# Side-chain changes in a nanobody against a phage head-tail joining protein

The target was a phage head-tail joining protein domain-containing protein from Planctomycetota.

Target sequence, possibly one domain of the protein: MADLLEQAASWLGRMRNAHLARAVTYQRGGQSVDLSATLGSTDYQVADESGLTVQAVATDFLIAADRLVLDGIRTLPRPGDRIRLADGERVKVYEVLDLAGGGHFRPSDPYGQTLRIHTKQVDEES

Starting nanobody, numbered sequentially along the chain: EVQLVESGGGLVQAGGSLRLSCVASGITSSLYYMAWYRQPPGNERDWVATIMGDLTDYADSVKGRFTVSRDNAKNTLYLQMNSLEPEDTATYYCWDYDRGIWGQGTLVTVSS

Modelled complex:
Amino acid sequence: MADLLEQAASWLGRMRNAHLARAVTYQRGGQSVDLSATLGSTDYQVADESGLTVQAVATDFLIAADRLVLDGIRTLPRPGDRIRLADGERVKVYEVLDLAGGGHFRPSDPYGQTLRIHTKQVDEES
Amino acid sequence: EVQLVESGGGLVQAGGSLRLSCVASGITSSLYYMAWYRQPPGNERDWVATIMGDLTDYADSVKGRFTVSRDNAKNTLYLQMNSLEPEDTATYYCWDYDRGIWGQGTLVTVSS
Repeated sequence: MADLLEQAASWLGRMRNAHLARAVTYQRGGQSVDLSATLGSTDYQVADESGLTVQAVATDFLIAADRLVLDGIRTLPRPGDRIRLADGERVKVYEVLDLAGGGHFRPSDPYGQTLRIHTKQVDEES
Repeated sequence: EVQLVESGGGLVQAGGSLRLSCVASGITSSLYYMAWYRQPPGNERDWVATIMGDLTDYADSVKGRFTVSRDNAKNTLYLQMNSLEPEDTATYYCWDYDRGIWGQGTLVTVSS
């Protein structure tokens, strides 16, 4: 069986792969920009239709704030914007959404150089 | 501890104007990354406007009618609301992106 150091190294490698930068396309209406993004997640709570509190998970995209430029204009994330991520031969489509009153993005650093954008997968295309 | 307190809400007739204020207490830094949200009665909280440094952005439903601004000397964020419509009726909240905190809200009622 693999020793503990080898198992720990494999586990750390899998953890780092979750944070590797990926090419994405950020879209708003008819405008788009290609960005480098790191994926993350945010847990949040939401009431279901019966009023019970349930746990949900947002897919987060971490991007450089100064690269979010649409039609030549520096902008900020809006609810309803979309992010397309290639996943093998398929493309996952995510939509920017508000986390039940927790906002739809936040600065990831004190200087606002990186934005953490909260999303949920809404489609998958071939 | 930082707290955000909204004020300036009230009852106004359609076509009227209000200016909302959000005062931050306990702040030792600027209100650099801030937003306004609103929660219509019986509905979820909706994004209204964001100010981040010199950049501002607005929801399509309020663009051209609402203006967000800040006065760092007074630790105050403002929302100027013009040409108010009954659909603007909501409790308005300010949001601090850096600290992840909300204010208590101020109610705006727009009568037709």

All structures and binding outcomes described here were predicted by computation, and none was measured.

## The CDR loops and the target's arginines

Step 1 made Y33→D + D98→E in the binder. Y33, in CDR1, had rested on target P107, Y111 and G112 and formed backbone hydrogen bonds there, while D98, in CDR3, only grazed target P107. The pair probably left the binder holding the target about as tightly, and was not kept. The Y33 contacts largely vanished and E98 found no steady partner, but binder M52 now reached target P107, which may have compensated.

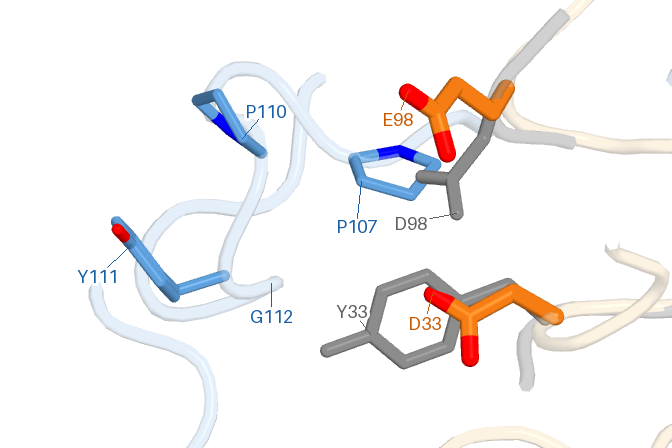
Y33→D + D98→E, with old side chains gray, new ones orange, and target P107, P110, Y111 and G112 blue. These views use one predicted model apiece and draw its polar contacts as dashes; the discussion ignores those that don't recur across predictions.

Step 2 made D57→E + Y58→D in CDR2, where D57 had formed a salt bridge with target R78 and Y58 had brushed it. Predicted binding stayed put, and so did the parent sequence. The longer E57 bridged both target R28 and R78 and hydrogen-bonded to T75, but binder Y33 let go of target Y111, perhaps cancelling the gain.

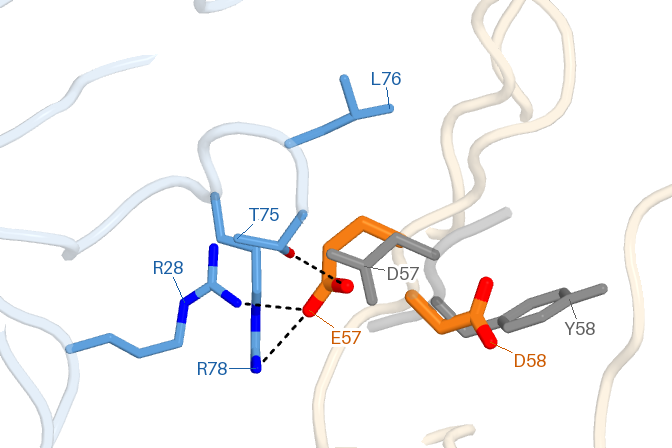
D57→E + Y58→D beside target R28, T75, L76 and R78.

Step 3 made L55→Q + D57→E, altering the same salt bridge and a CDR2 leucine that had lain against target R74 and L76. This was expected to weaken the complex greatly, and was dropped. No reliable binding geometry emerged. Since E57 had been tolerated in step 2, the likelier cause was polar glutamine replacing leucine on a nonpolar patch.

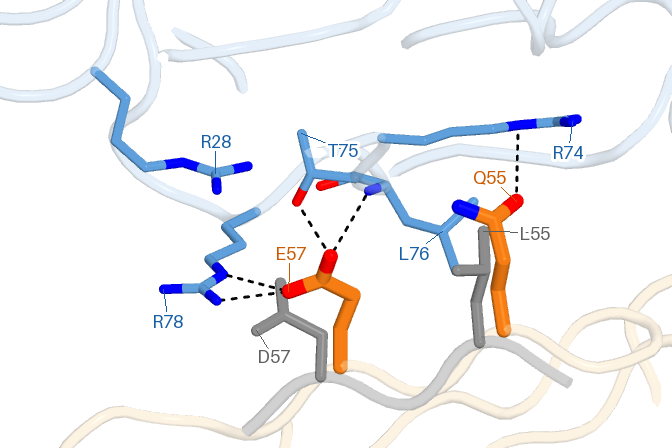
L55→Q + D57→E beside target R28, R74, T75, L76 and R78.

Step 4, L55→Y + Y97→R, replaced that leucine and the CDR3 tyrosine that had leaned on target F105. The variant probably bound far less tightly and was discarded. It could not be placed on the target with confidence, so contacts offered no explanation.

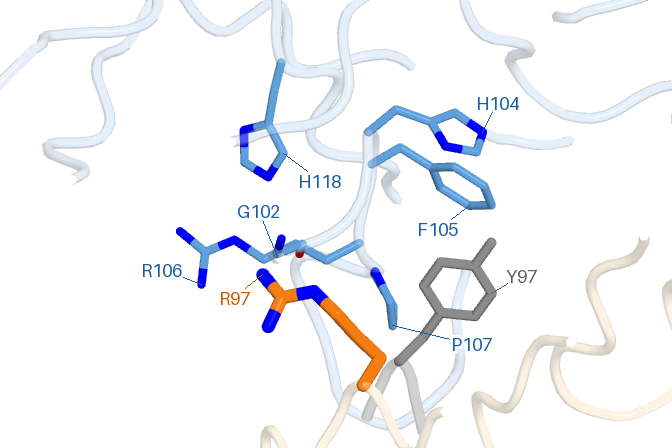
Y97→R near target H104, F105, R106 and P107.

Step 5, D57→W + Y97→Q, exchanged binder residues that had contacted target R78 and F105, respectively. Predicted binding fell sharply, and the parent sequence stood. The modelled arrangement was again uncertain. Tryptophan cannot form a salt bridge and glutamine has no aromatic ring, so either loss could have mattered.

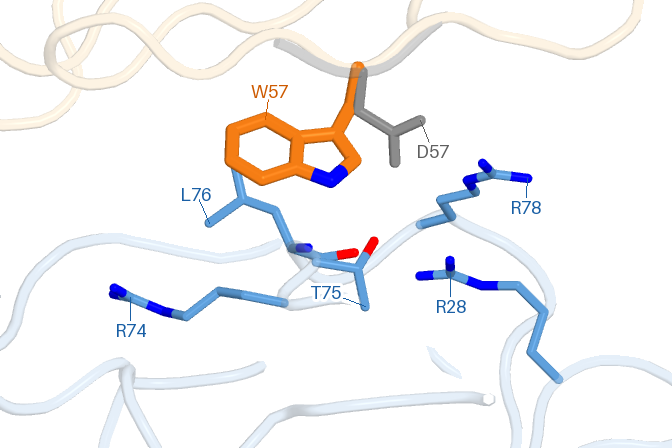
D57→W, laid onto the parent sequence's pose, near target R28, R74, T75, L76 and R78.

## The surface around target L76, F105 and P107

Step 6 made M52→F + D98→L. M52, in CDR2, had touched target L76 and L115, and binder D98 had scarcely reached target P107. The pair was expected to strengthen the complex greatly, and the variant became the parent sequence. F52 spanned target L76, F105, P107, G112 and L115, while L98 settled against target P107 and P110. The added nonpolar contact apparently outweighed losses that included binder Y33's hydrogen bond to target G112, though neither change was tested alone.

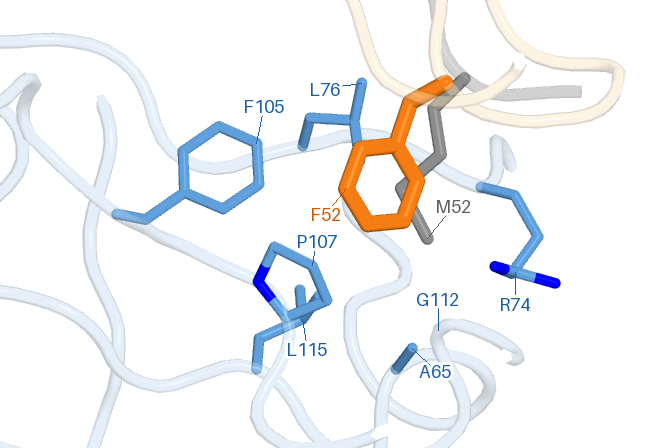
M52→F among target L76, F105, P107, G112 and L115.

Step 7, F52→S + L55→Y, replaced that broadly contacting ring and the leucine beside target R74 and L76. It probably left the binder much more loosely bound, and was rejected. Y55 hydrogen-bonded to target T75, but S52 hardly reached target L76, and binder T50 lost contact with it. Small, polar serine plausibly left the hydrophobic surface uncovered, although the tyrosine may also have contributed.

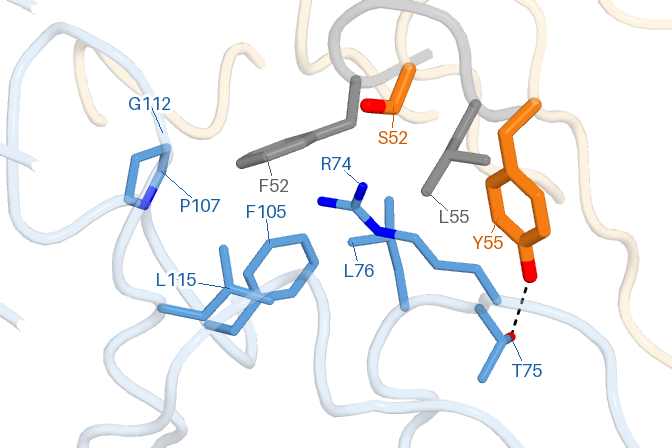
F52→S + L55→Y beside target R74, T75, L76, F105 and P107.

Step 8 made T50→M + G100→Y. T50, in CDR2, had touched target L76, whereas G100, in CDR3, had no lasting contact. Computed binding went down, and neither change was kept. M50 reached target F105 and Y100 hydrogen-bonded to target R106, while binder Y33 lost its packing against target Y111. These contacts, mostly gains, did not readily explain the decline.

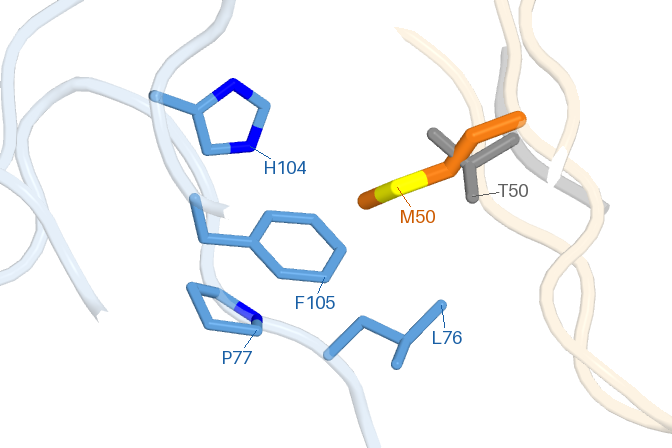
T50→M beside target L76, P77, H104 and F105.

Step 9, T50→P + F52→L, altered two binder residues that shared target L76. The complex was expected to be about as stable, so the parent sequence was retained. L52 held target L76, P107 and L115 but gave up F105 and G112, while P50 picked up target F105. The two nonpolar residues seemed able to divide the surface between them.

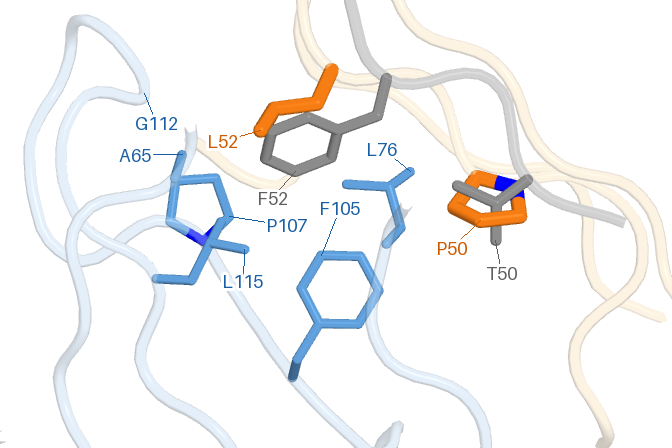
T50→P + F52→L beside target L76, F105, P107, G112 and L115.

## The target stretch from F105 to G112 and its neighbours

Step 10 made Y33→D + Y97→F. In this parent sequence, Y33 had hydrogen-bonded to the backbone of target P110 and Y111, and Y97 had lain on target F105 and P107. The variant probably bound just as tightly, and was not carried forward. D33 made no steady contact, whereas F97 kept both partners and added target R106. Either the Y33 bonds were worth little on balance, or the phenylalanine offset their loss.

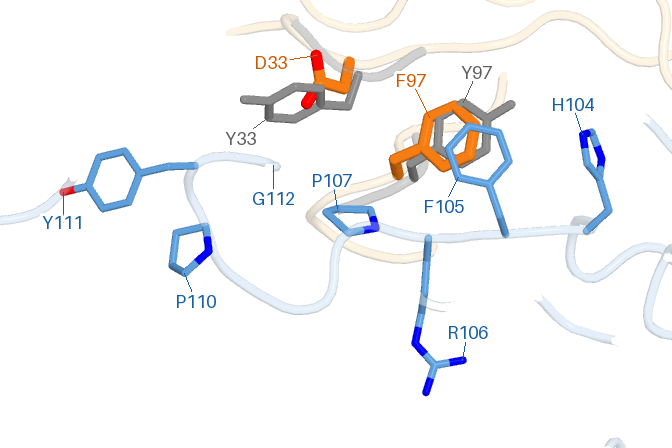
Y33→D + Y97→F beside target F105, R106, P107, P110, Y111 and G112.

Step 11, Y33→V + F52→A, shortened the same CDR1 residue and the ring spanning target L76, F105 and P107. Predicted binding dropped, and the pair was set aside. V33 met target F105 and P107, but A52 retained only target L76. Valine apparently could not make up for the coverage lost with the two rings.

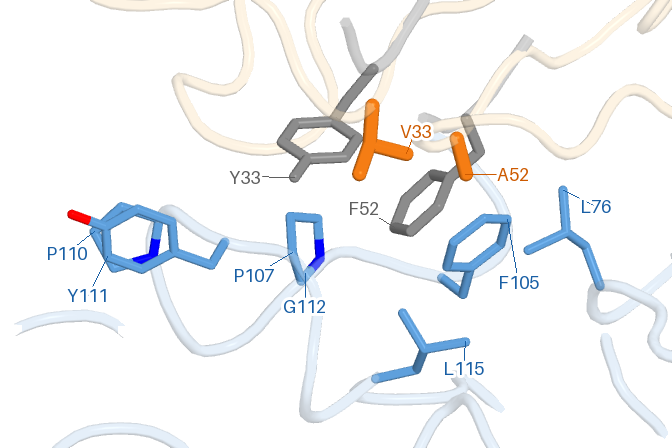
Y33→V + F52→A beside target L76, F105, P107, Y111 and L115.

Step 12, L55→Y + Y97→H, changed the leucine on target R74 and L76 and the tyrosine on target F105 and P107. A much weaker complex was expected, and the parent sequence stayed. There was no trustworthy structure to interpret, but the result resembled those of the earlier variants carrying Y55.

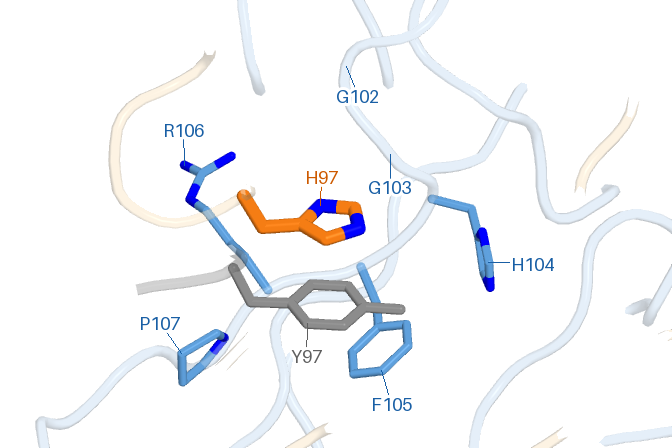
Y97→H near target H104, F105, R106 and P107.

Step 13 made Y33→E + L55→Q, at the binder's contacts with the target's P110–G112 loop and its R74 and L76. The pair probably loosened binding considerably and was not adopted. E33 only skimmed the loop, Q55 still lay against target R74 and L76, and binder T50 lost target L76. An acid at position 33 had been tolerated twice, which pointed to Q55: a polar amide can occupy leucine's place without giving the same benefit on burial.

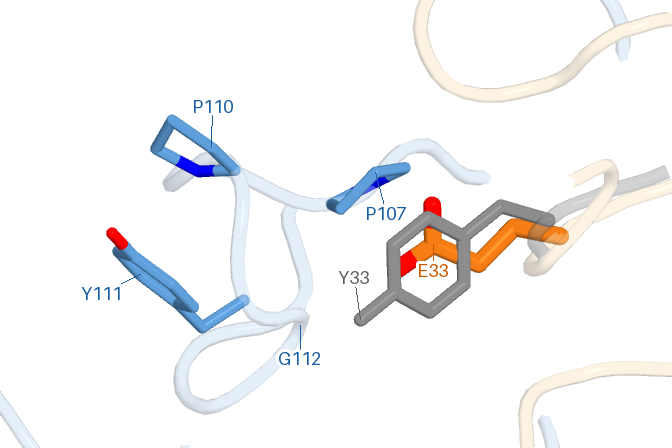
Y33→E beside target P107, P110, Y111 and G112.

Step 14 made Y32→G + Y97→L. Y32, in CDR1, had no consistent contact, and Y97 had rested on target F105 and P107. Predicted binding went up, and this variant became the parent sequence. L97 kept the same partners and G32 made no steady contact, but binder Y33 regained target P107 and its hydrogen bond to target G112. Leucine may have fitted better, or glycine may have let CDR1 settle closer; the step did not separate the two.

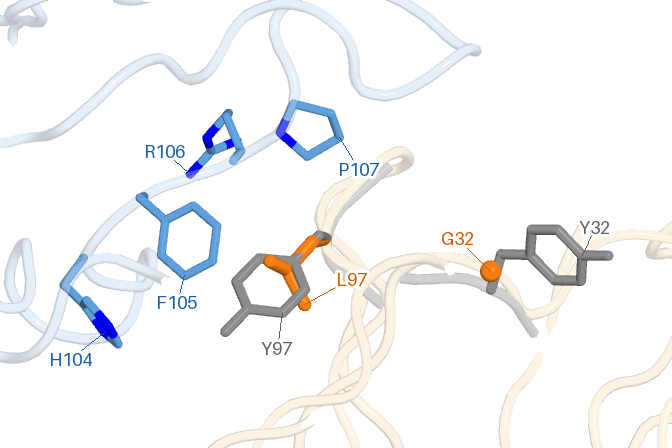
Y32→G + Y97→L with target H104, F105, R106 and P107.

## CDR2 and the target loop from R74 to R78

Step 15, L55→F + L97→F, enlarged the leucine on target R74 and L76 and the one on target F105 and P107. It was expected to weaken the complex severely, and was rejected. F97 added target R106, but binder F55 and T50 both lacked contact with target L76, and binder Y33 lost its regained contacts. As F97 had been tolerated in step 10, the ring at 55 was the likelier main cause, suggesting that shape mattered there as well as hydrophobicity.

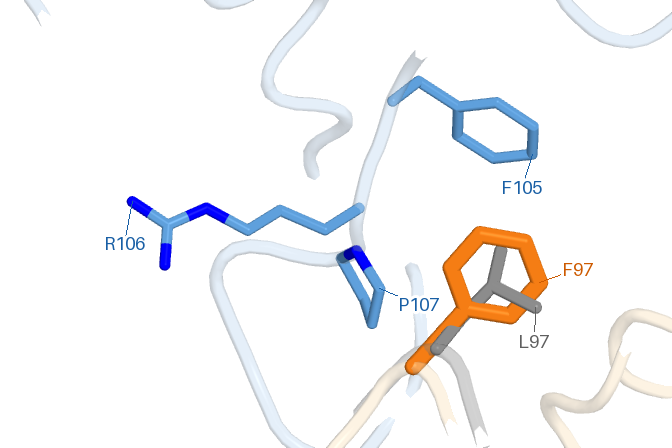
L97→F beside target F105, R106 and P107.

Step 16 made T50→V + D57→W. T50 had touched target L76 and F105, and D57 had paired with target R78. The variant probably bound far less tightly and was not kept. The binder shifted on the target, both new side chains made only glancing contact, and framework W47 and W102 lost their packing on target P79 and G101, respectively. Trading a salt bridge for a bulky ring was a plausible cause, consistent with step 5.

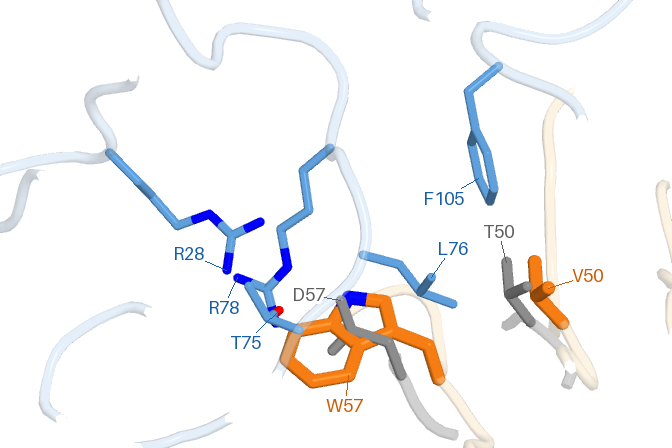
T50→V + D57→W beside target R28, T75, L76, R78 and F105.

## The whole interface

The best design carried Y32→G + M52→F + Y97→L + D98→L, from steps 6 and 14. It was predicted to bind far more strongly than the starting nanobody, with a confidently modelled interface.

Best sequence: EVQLVESGGGLVQAGGSLRLSCVASGITSSLGYMAWYRQPPGNERDWVATIFGDLTDYADSVKGRFTVSRDNAKNTLYLQMNSLEPEDTATYYCWDLLRGIWGQGTLVTVSS

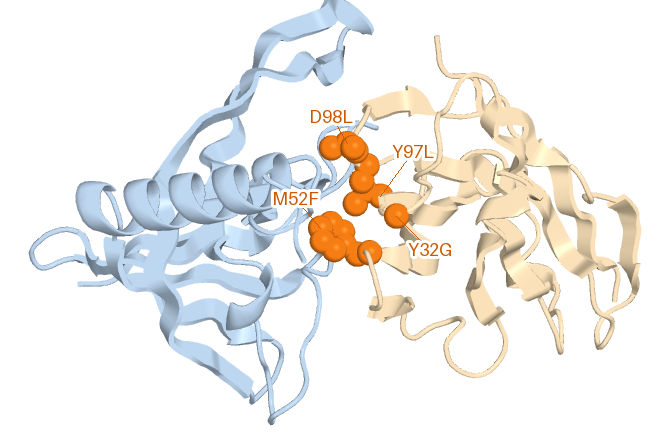
The final complex, with the target pale blue, the binder pale orange and the side chains that differ from the start as orange spheres.

The predictions favored nonpolar coverage of target L76, F105, P107 and L115. The best design supplied it with phenylalanine at binder position 52 and leucines at 55, 97 and 98. Leucine at 52 was tolerated alongside proline at 50, but variants with serine or alanine at 52 fared worse. L55 appeared the least replaceable residue, since every variant with glutamine, tyrosine or phenylalanine there was predicted to bind far more weakly, although each carried a second change.

Around this core, the predictions favored an acid at binder position 57, facing target R78 together with binder D60. Binder Y33 hydrogen-bonded to the target's P110–G112 backbone, though variants with aspartate there held level. The unvaried framework residues Y37, W47 and W102, with W95 of CDR3, held the target's G101–H104 loop.

The predictions argued against tryptophan at 57 and, less clearly, against arginine, glutamine or histidine at 97, which appeared only beside other suspect changes. New hydrogen bonds to target T75 or R106 never accompanied a predicted gain, whereas well-fitted hydrophobic side chains at the center did.